Engineer: A phenylalanine just after a cysteine and a proline marks the site on our target, a bacterial glutaredoxin. The target sequence is MKIQIYTTQICPFCTAAKQLLSSKALPFDEIKVDNNPNLRAEMERLSGQYTVPQIWVSGSHVGGYTDLVECDRSGRLDAMLDD

The starting nanobody is QVQLVESGGGLVQAGGSLRLSCAASGRTEGIYAMGWFRQAPGKEREIVGAIKWSDGITYYADSVRGRVTISRDYAQNTVYLQMNSLKPEDTAVYYCAAEAIYRRGGGERPTAEYYWGQGTQVTVSS

Predicted structure:
Amino acid sequence: MKIQIYTTQICPFCTAAKQLLSSKALPFDEIKVDNNPNLRAEMERLSGQYTVPQIWVSGSHVGGYTDLVECDRSGRLDAMLDD
Amino acid sequence: QVQLVESGGGLVQAGGSLRLSCAASGRTEGIYAMGWFRQAPGKEREIVGAIKWSDGITYYADSVRGRVTISRDYAQNTVYLQMNSLKPEDTAVYYCAAEAIYRRGGGERPTAEYYWGQGTQVTVSS
Repeated sequence: MKIQIYTTQICPFCTAAKQLLSSKALPFDEIKVDNNPNLRAEMERLSGQYTVPQIWVSGSHVGGYTDLVECDRSGRLDAMLDD
Repeated sequence: QVQLVESGGGLVQAGGSLRLSCAASGRTEGIYAMGWFRQAPGKEREIVGAIKWSDGITYYADSVRGRVTISRDYAQNTVYLQMNSLKPEDTAVYYCAAEAIYRRGGGERPTAEYYWGQGTQVTVSS
């Protein structure tokens, strides 16, 4: 899938991010980091951040929920998916 | 370590307005963002909007944009949801949510914690 999202099970803004992607009919791979310190550390290394959600689109790091919203509203999300 | 208590729910007529409050207590020094979600009967919980705590920048779902305003009282650790032009489809349980980031001394990595409130019922009659 062109979109990957790192999440935890009970994260409110992870829920919001997935709802945004689903509302646009965009498929994504969900990578759950619950009780997985190695996977969480990998997310932090790749993103430079320690919070969930973290989203990649076509291999480029977008950020968290608020970054995804801005990316979508600016038209960058659609542009990144065309690449 | 953060407790969230919503208030201000109730019955309101279509076209009316309602203001919800969510007070945070406990280890509130770490609060990074707060938000509002809602869940109508038989539906999944959906975001209404969110606010970043430090700068007050807000985000709103398309379904409510233009009809709601999120604000905060930084000193009281309280977030508000002002809802106007209410419609029957706005009927739901409204939940407050928070993201808190706690830094530890000695160069340890910060930790992030996520919290939900218990919810407050909003009913909009036609």

How do they meet?

Analyst: All structures and binding effects here are computed estimates, untested by experiment. Numbering is sequential along each chain, without an antibody scheme. That phenylalanine, target Phe13, lies among binder Ala33, Ile47, Ala50 and Glu99. Binder Phe37, Ala97, Tyr114 and Trp116 surround target Pro12. The CDR3 loop also reaches target Tyr50, Thr51 and Val52, while CDR2 meets the helix carrying target Thr66 and Val69.

Engineer: Is complex formation favoured or disfavoured by p.Tyr59Gln, in CDR2?

Analyst: Neither; it is predicted to be about the same, so the starting design remains the reference, our best so far. Glutamine rests against target Thr66 and Val69 as tyrosine does, which suggests the ring is dispensable in this background.

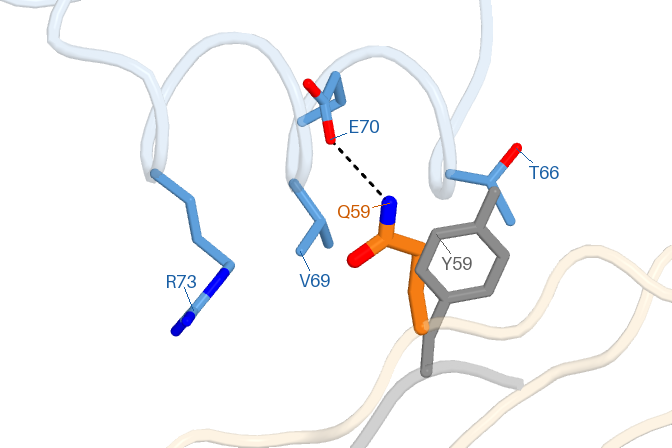
The change p.Tyr59Gln, with the old side chain gray, the new one orange, and target Thr66, Val69, Glu70 and Arg73 blue. Each close-up shows one of several predicted models, with close polar atoms joined by dashes; the text goes by what most predictions agree on, which may be fewer bonds.

Engineer: Is p.Ala97Trp, at the start of CDR3, enhancing, neutral or detrimental for affinity?

Analyst: Detrimental, by prediction, so alanine stays. Its methyl group sits against target Pro12, whereas the tryptophan variant cannot be placed reliably on the target. There is probably too little room for the large ring.

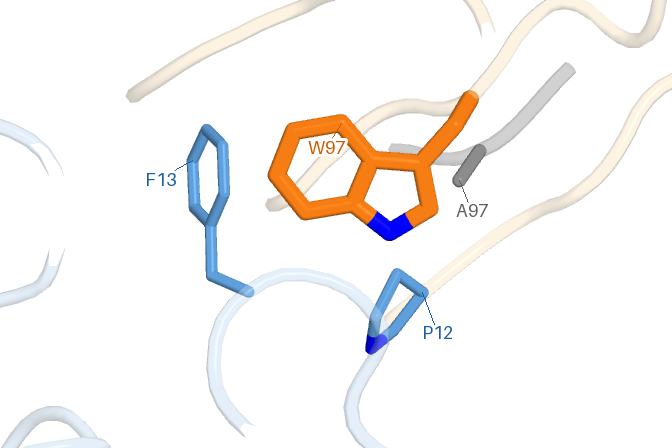
The change p.Ala97Trp beside target Pro12 and Phe13.

Engineer: Could p.Ala33Leu/p.Lys52Arg/p.Pro110Arg/p.Ala112Asp, spanning all three CDRs, cost the binder some grip?

Analyst: No, the predicted grip tightens greatly, and this becomes the reference. Binder Leu33 keeps alanine's contact with target Phe13 and extends to Thr66. Binder Arg52 hydrogen-bonds to target Thr66 and pairs with Glu70, where lysine has no steady partner. Binder Arg110 lies against target Tyr50, like the proline it replaces.

Binder Ala112 only grazes the target, but Asp112 forms a salt bridge with target Arg40, touches Thr51 and hydrogen-bonds to the Val52 backbone. An acid suits that mix of positive charge and exposed backbone, although this step cannot divide the credit among the changes.

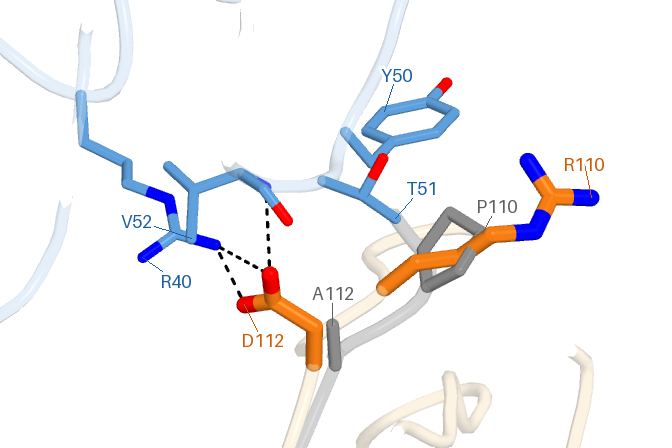
The changes p.Pro110Arg/p.Ala112Asp with target Arg40, Tyr50, Thr51 and Val52.

Engineer: Does p.Tyr102Lys, in CDR3, favour or disfavour the complex?

Analyst: Neither in the prediction, and the reference stands. Neither side chain steadily touches the target. The salt bridge from binder Arg52 to target Glu70 disappears without evident cost, hinting that it contributes little.

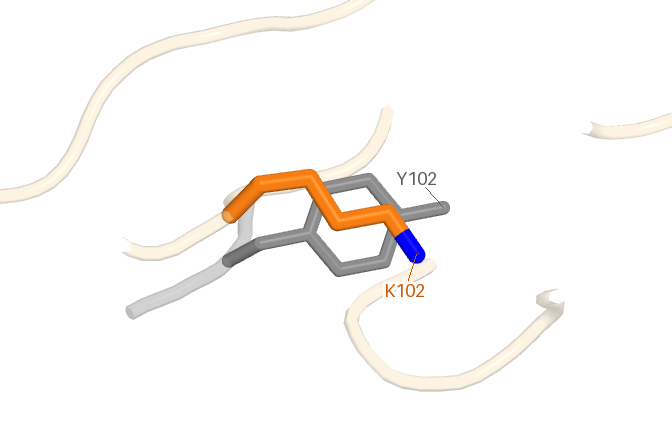
The change p.Tyr102Lys, with no target residue close enough to draw.

Engineer: How would you classify p.Arg52Gln/p.Glu99Leu/p.Asp112Asn/p.Tyr114Phe, in CDR2 and CDR3?

Analyst: Detrimental to predicted affinity, so none is kept. Binder Gln52 only brushes target Thr66, losing arginine's polar bonds. Binder Leu99 still touches target Phe13 but loses the hydrogen bond to its backbone, while binder Phe114 keeps tyrosine's contacts. Binder Asn112 trades the salt bridge with target Arg40 for a hydrogen bond and releases the Val52 backbone. The polar losses together plausibly explain the decline.

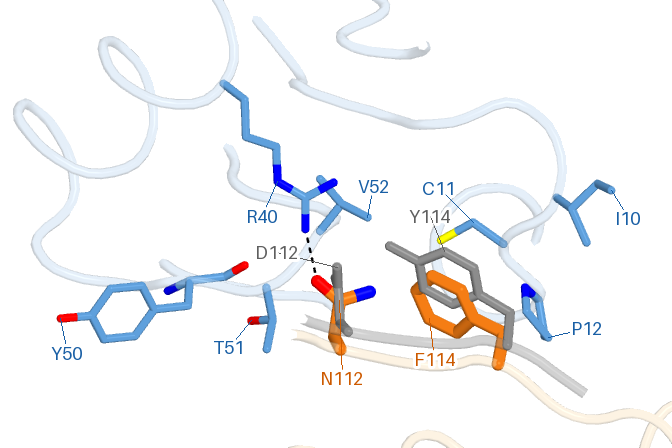
The changes p.Asp112Asn/p.Tyr114Phe near target Cys11, Pro12, Arg40, Thr51 and Val52.

Engineer: Could p.Leu33Gly, in CDR1, loosen the grip?

Analyst: Yes, the modelled grip loosens greatly, so leucine stays. Glycine has no side chain to reach target Phe13 or Thr66, and the bonds from binder Arg52 and Tyr59 to target Glu70 also go. This lone change shows that the position matters, probably because leucine covers the aromatic ring, though glycine may also make the loop floppier.

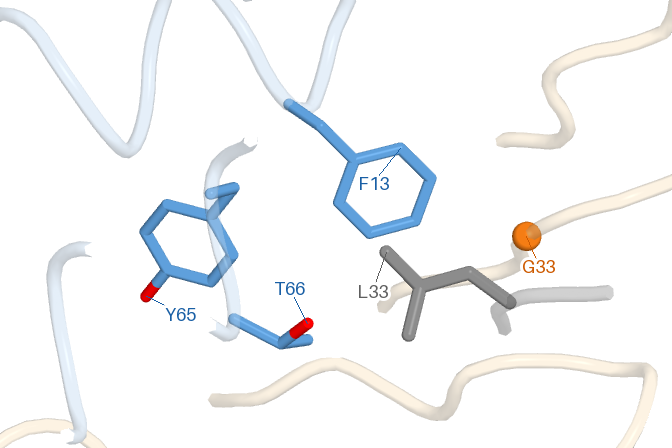
The change p.Leu33Gly beside target Phe13, Tyr65 and Thr66.

Engineer: Is the complex favoured or disfavoured by p.Tyr32Arg/p.Gly35Gln/p.Tyr59Ile/p.Asp112Glu, across the three CDRs?

Analyst: Strongly disfavoured, by prediction, and the reference holds. There, binder Tyr32 touches target Thr51, binder Gly35 grazes target Phe13, binder Tyr59 bonds to target Glu70, and binder Asp112 pairs with target Arg40. The variant has no trustworthy bound arrangement to compare. Glutamine might crowd the ring or glutamate overreach, but the cause is unresolved.

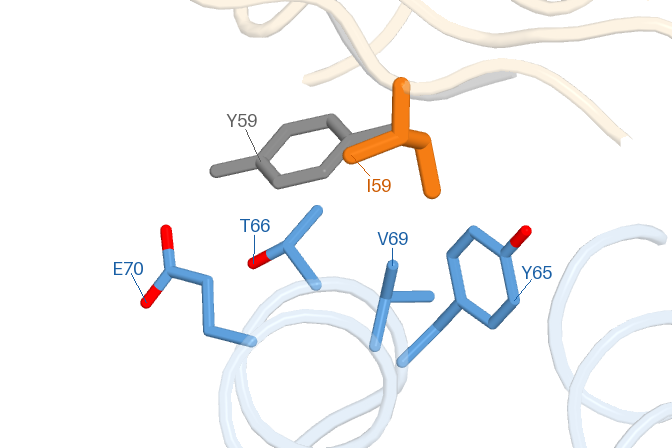
The change p.Tyr59Ile, with the variant laid onto the reference pose, near target Tyr65, Thr66, Val69 and Glu70.

Engineer: Is p.Tyr114His, in CDR3, enhancing, neutral or detrimental?

Analyst: Enhancing for predicted affinity, and it joins the reference. Histidine keeps tyrosine's contacts with target Cys11 and Pro12, though here it lacks the one with Val52. Binder Glu99 also loses its hold on target Pro12 and the Phe13 backbone. A smaller polar ring may fit more comfortably, but the contacts do not explain the gain.

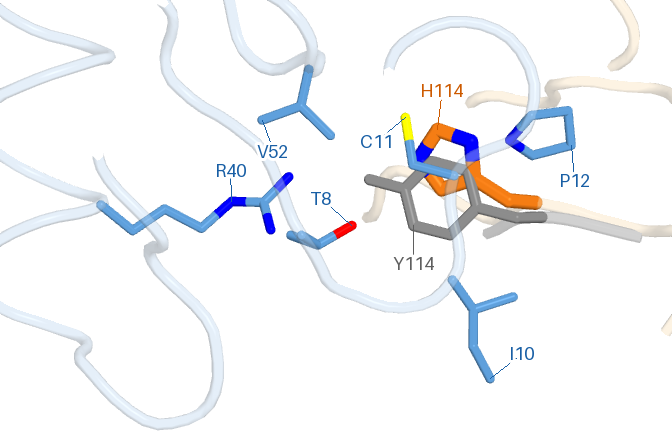
The change p.Tyr114His among target Ile10, Cys11, Pro12, Arg40 and Val52.

Engineer: Could p.Glu29Asp, in CDR1, cost any grip?

Analyst: No, the expected grip stays about as before, and the change is left behind. It shortens the side chain while preserving the charge, and neither acid has a steady target partner.

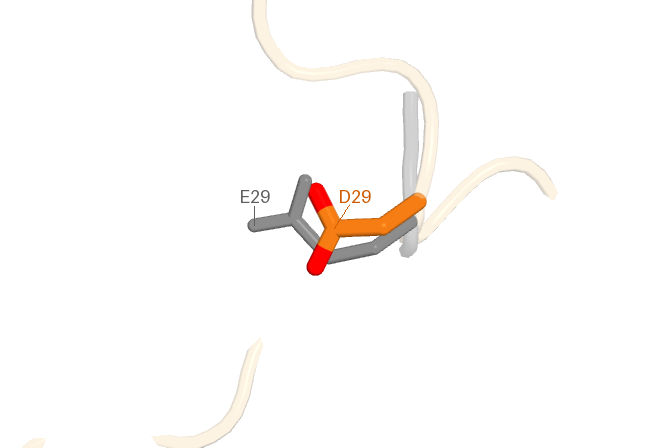
The change p.Glu29Asp, with no target residue near enough to show.

Engineer: Does p.Ser54Arg/p.Gly107Thr, in CDR2 and CDR3, favour or disfavour complex formation?

Analyst: Neither; computed formation is essentially unaffected, so the reference stays. Neither position engages the target consistently before or after, leaving the added charge and bulk with little to act on.

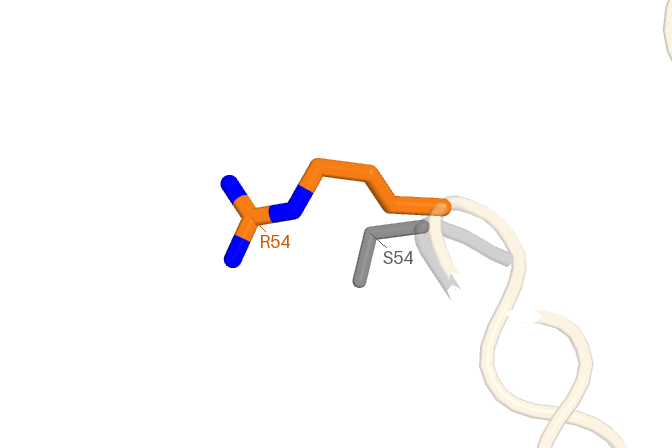
The change p.Ser54Arg, with no target residue within drawing range.

Engineer: How does p.Glu99Ile/p.Asp112Tyr, both in CDR3, rate for affinity?

Analyst: Strongly detrimental in the prediction, and it is dropped. Binder Ile99 touches target Phe13 as glutamate does. Binder Tyr112 spreads over target Tyr50, Thr51 and Val52 and hydrogen-bonds to Arg40, but lacks aspartate's salt bridge and backbone bond. My inference is that broader contact cannot replace those.

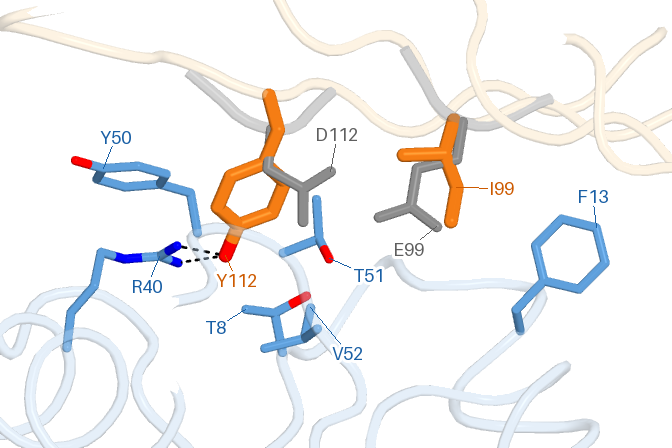
The changes p.Glu99Ile/p.Asp112Tyr with target Phe13, Arg40, Tyr50, Thr51 and Val52.

Engineer: Could p.Glu99Tyr/p.Arg110Trp/p.Asp112Phe/p.Tyr115Leu, all in CDR3, weaken the grip?

Analyst: Yes, the predicted grip loosens sharply, and none carries forward. Binder Tyr99 gains contact with target Thr51 and Val52, including a backbone hydrogen bond. Binder Trp110 still meets target Tyr50, and binder Leu115 still only skims target Pro12. Binder Phe112 lies against target Arg40 with no charge to offer it, a likely cause that this step does not isolate.

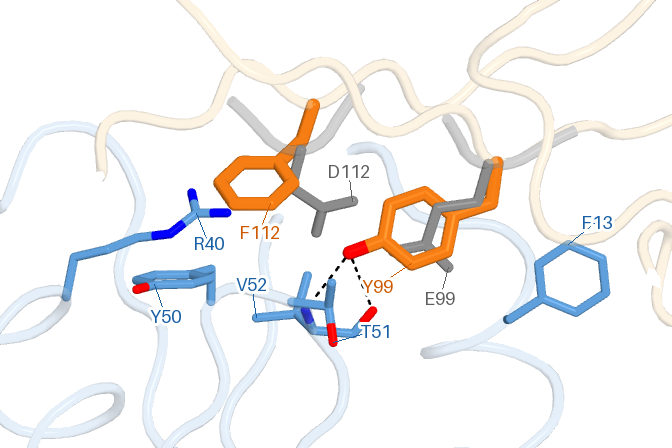
The changes p.Glu99Tyr/p.Asp112Phe with target Phe13, Arg40, Tyr50, Thr51 and Val52.

Engineer: Is the complex favoured or disfavoured by p.Ser54Arg/p.Glu99Val, in CDR2 and CDR3?

Analyst: Favoured, by prediction, and both enter the reference. Binder Arg54, like serine, finds no steady partner, while binder Val99 keeps the contact with target Phe13. Valine plausibly spares the cost of burying a charge beside that ring. It is the likelier contributor, given the neutral step containing p.Ser54Arg, but it is never tried alone. The earlier nonpolar replacements here all come with loss of binder Asp112, which could mask a benefit.

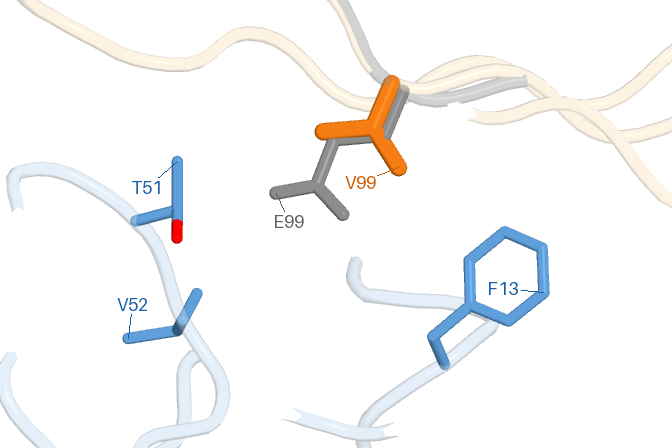
The change p.Glu99Val beside target Phe13, Thr51 and Val52.

Engineer: Is p.Leu33Ser/p.Arg52Glu, in CDR1 and CDR2, enhancing, neutral or detrimental?

Analyst: Highly detrimental to modelled affinity, so the reference stays. The binder settles in a different orientation. Its small, polar Ser33 merely grazes target Pro12 and Phe13, giving up leucine's close fit. Binder Arg52 only brushes target Thr66 and Glu70 in the current reference, and its replacement lies against target Phe13. Swapping nonpolar cover on that ring for an acid probably hurts.

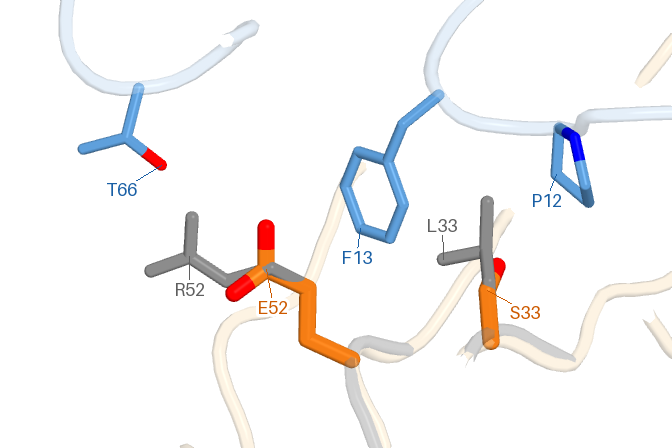
The changes p.Leu33Ser/p.Arg52Glu, with the old binder laid onto the new pose, near target Pro12, Phe13 and Thr66.

Engineer: Could p.Ala50Ser/p.Arg52Leu/p.Ile101Gly/p.Tyr115Phe, in CDR2 and CDR3, cost some grip?

Analyst: Yes, a great deal in the prediction, and all are discarded. Binder Ser50 stays on target Phe13 and adds a hydrogen bond to Tyr65, binder Leu52 settles against target Thr66, and binder Phe115 remains marginal. However, binder Gly101 loses isoleucine's contact with target Thr51, and binder Tyr59 lets go of target Thr66 and Glu70. Those losses may outweigh the gains, with no single change clearly responsible.

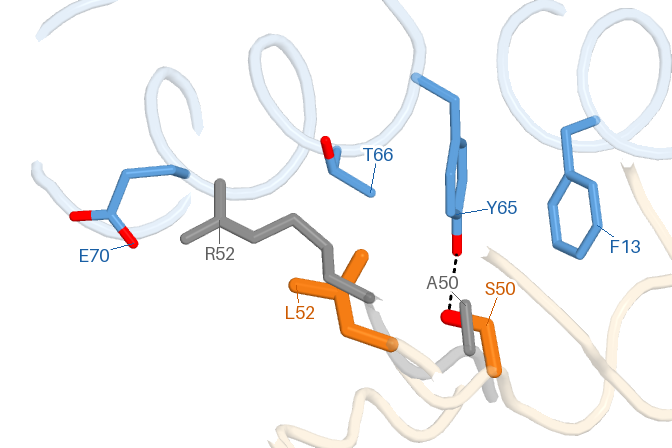
The changes p.Ala50Ser/p.Arg52Leu with target Phe13, Tyr65, Thr66 and Glu70.

Engineer: Does p.Asp112Arg, alone in CDR3, favour or disfavour the complex?

Analyst: It strongly disfavours the modelled complex, so aspartate stays. The salt bridge with target Arg40 gives way to neighbouring positive charges, and the bond to the target's Val52 backbone is lost. New contacts with target Tyr50, including a backbone hydrogen bond, do not compensate. This supports the inference that the position needs a negative charge.

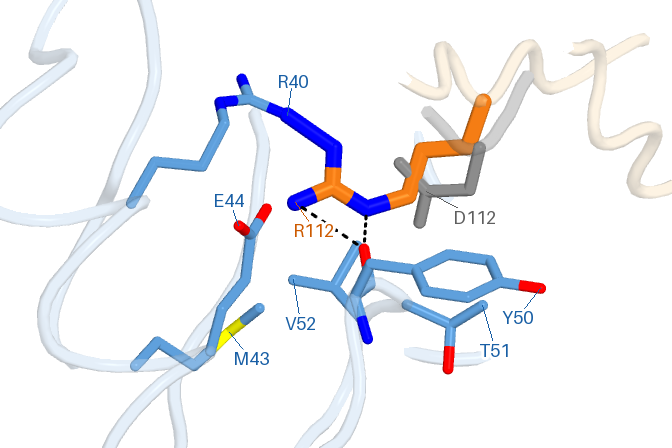
The change p.Asp112Arg among target Arg40, Glu44, Tyr50, Thr51 and Val52.

Engineer: How would you classify p.Leu33Phe/p.Arg52His, in CDR1 and CDR2?

Analyst: Very detrimental to predicted affinity, leaving the reference unchanged. Binder Phe33 meets target Phe13 and Thr66 as leucine does, binder His52 stays at the fringe of target Thr66, and binder Tyr59 loses target Val69. These small differences do not explain so large a drop, though rigid rings may fit poorly here.

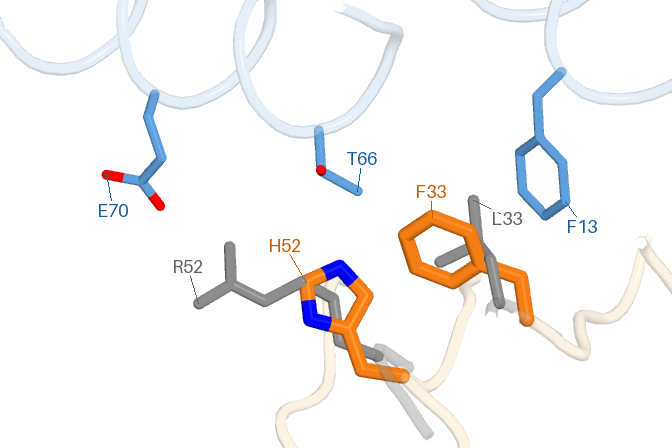
The changes p.Leu33Phe/p.Arg52His beside target Phe13, Thr66 and Glu70.

Engineer: Could p.Ile101Leu, in CDR3, loosen the grip?

Analyst: No, the computed grip is much the same, and isoleucine stays. Both isomers rest against target Thr51, so the branching seems unimportant. A new hydrogen bond from the backbone of binder Glu108 to target Tyr50 brings no clear benefit.

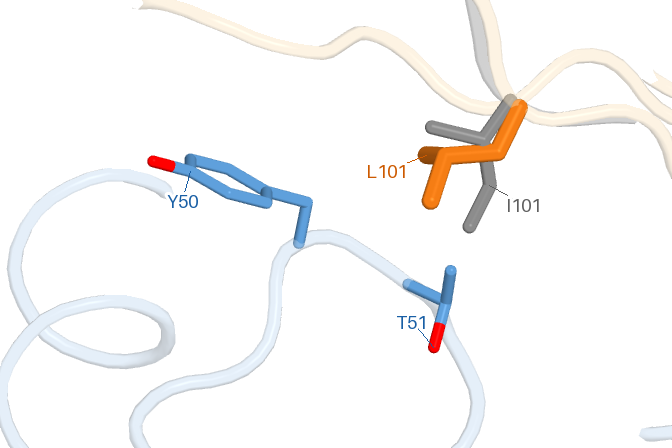
The change p.Ile101Leu beside target Tyr50 and Thr51.

Engineer: Which design is best overall?

Analyst: The one carrying p.Ala33Leu/p.Lys52Arg/p.Ser54Arg/p.Glu99Val/p.Pro110Arg/p.Ala112Asp/p.Tyr114His. It is predicted to bind far better than the start, with a confidently modelled interface. Its sequence is QVQLVESGGGLVQAGGSLRLSCAASGRTEGIYLMGWFRQAPGKEREIVGAIRWRDGITYYADSVRGRVTISRDYAQNTVYLQMNSLKPEDTAVYYCAAVAIYRRGGGERRTDEHYWGQGTQVTVSS

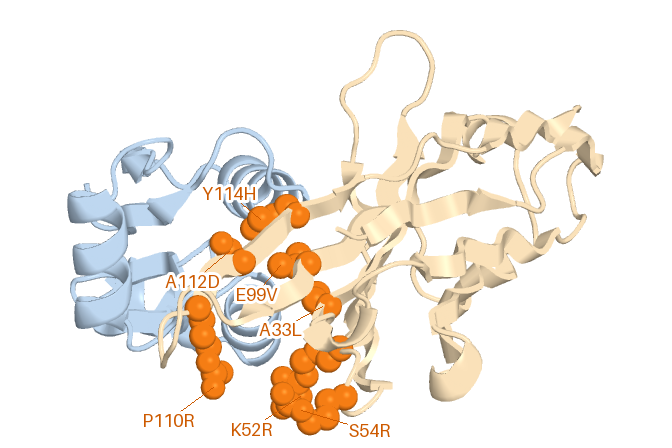
The whole final complex, with the target pale blue, the binder pale orange and the side chains that differ from the start as orange spheres.

Engineer: What does this target want from a binder?

Analyst: The predictions favour moderately sized aliphatic side chains around target Phe13, most clearly binder Leu33 and probably Val99, alongside Phe37, Ile47 and Ala50. They also favour a short acid at binder position 112, reaching both target Arg40 and the Val52 backbone. Beside target Pro12, they prefer a small binder Ala97 and histidine over tyrosine at 114. Either isoleucine or leucine serves at binder position 101, while binder Tyr59 and Asp62 supply polar partners for target Glu70 and Arg73.

They argue against glycine at binder position 33, tryptophan at 97 and a positive charge at 112. Serine or phenylalanine at 33, the other replacements tried at 112, and replacing binder Arg52 also look risky, though that evidence comes only from combined changes. Steps confined to positions without steady target contact make little predicted difference.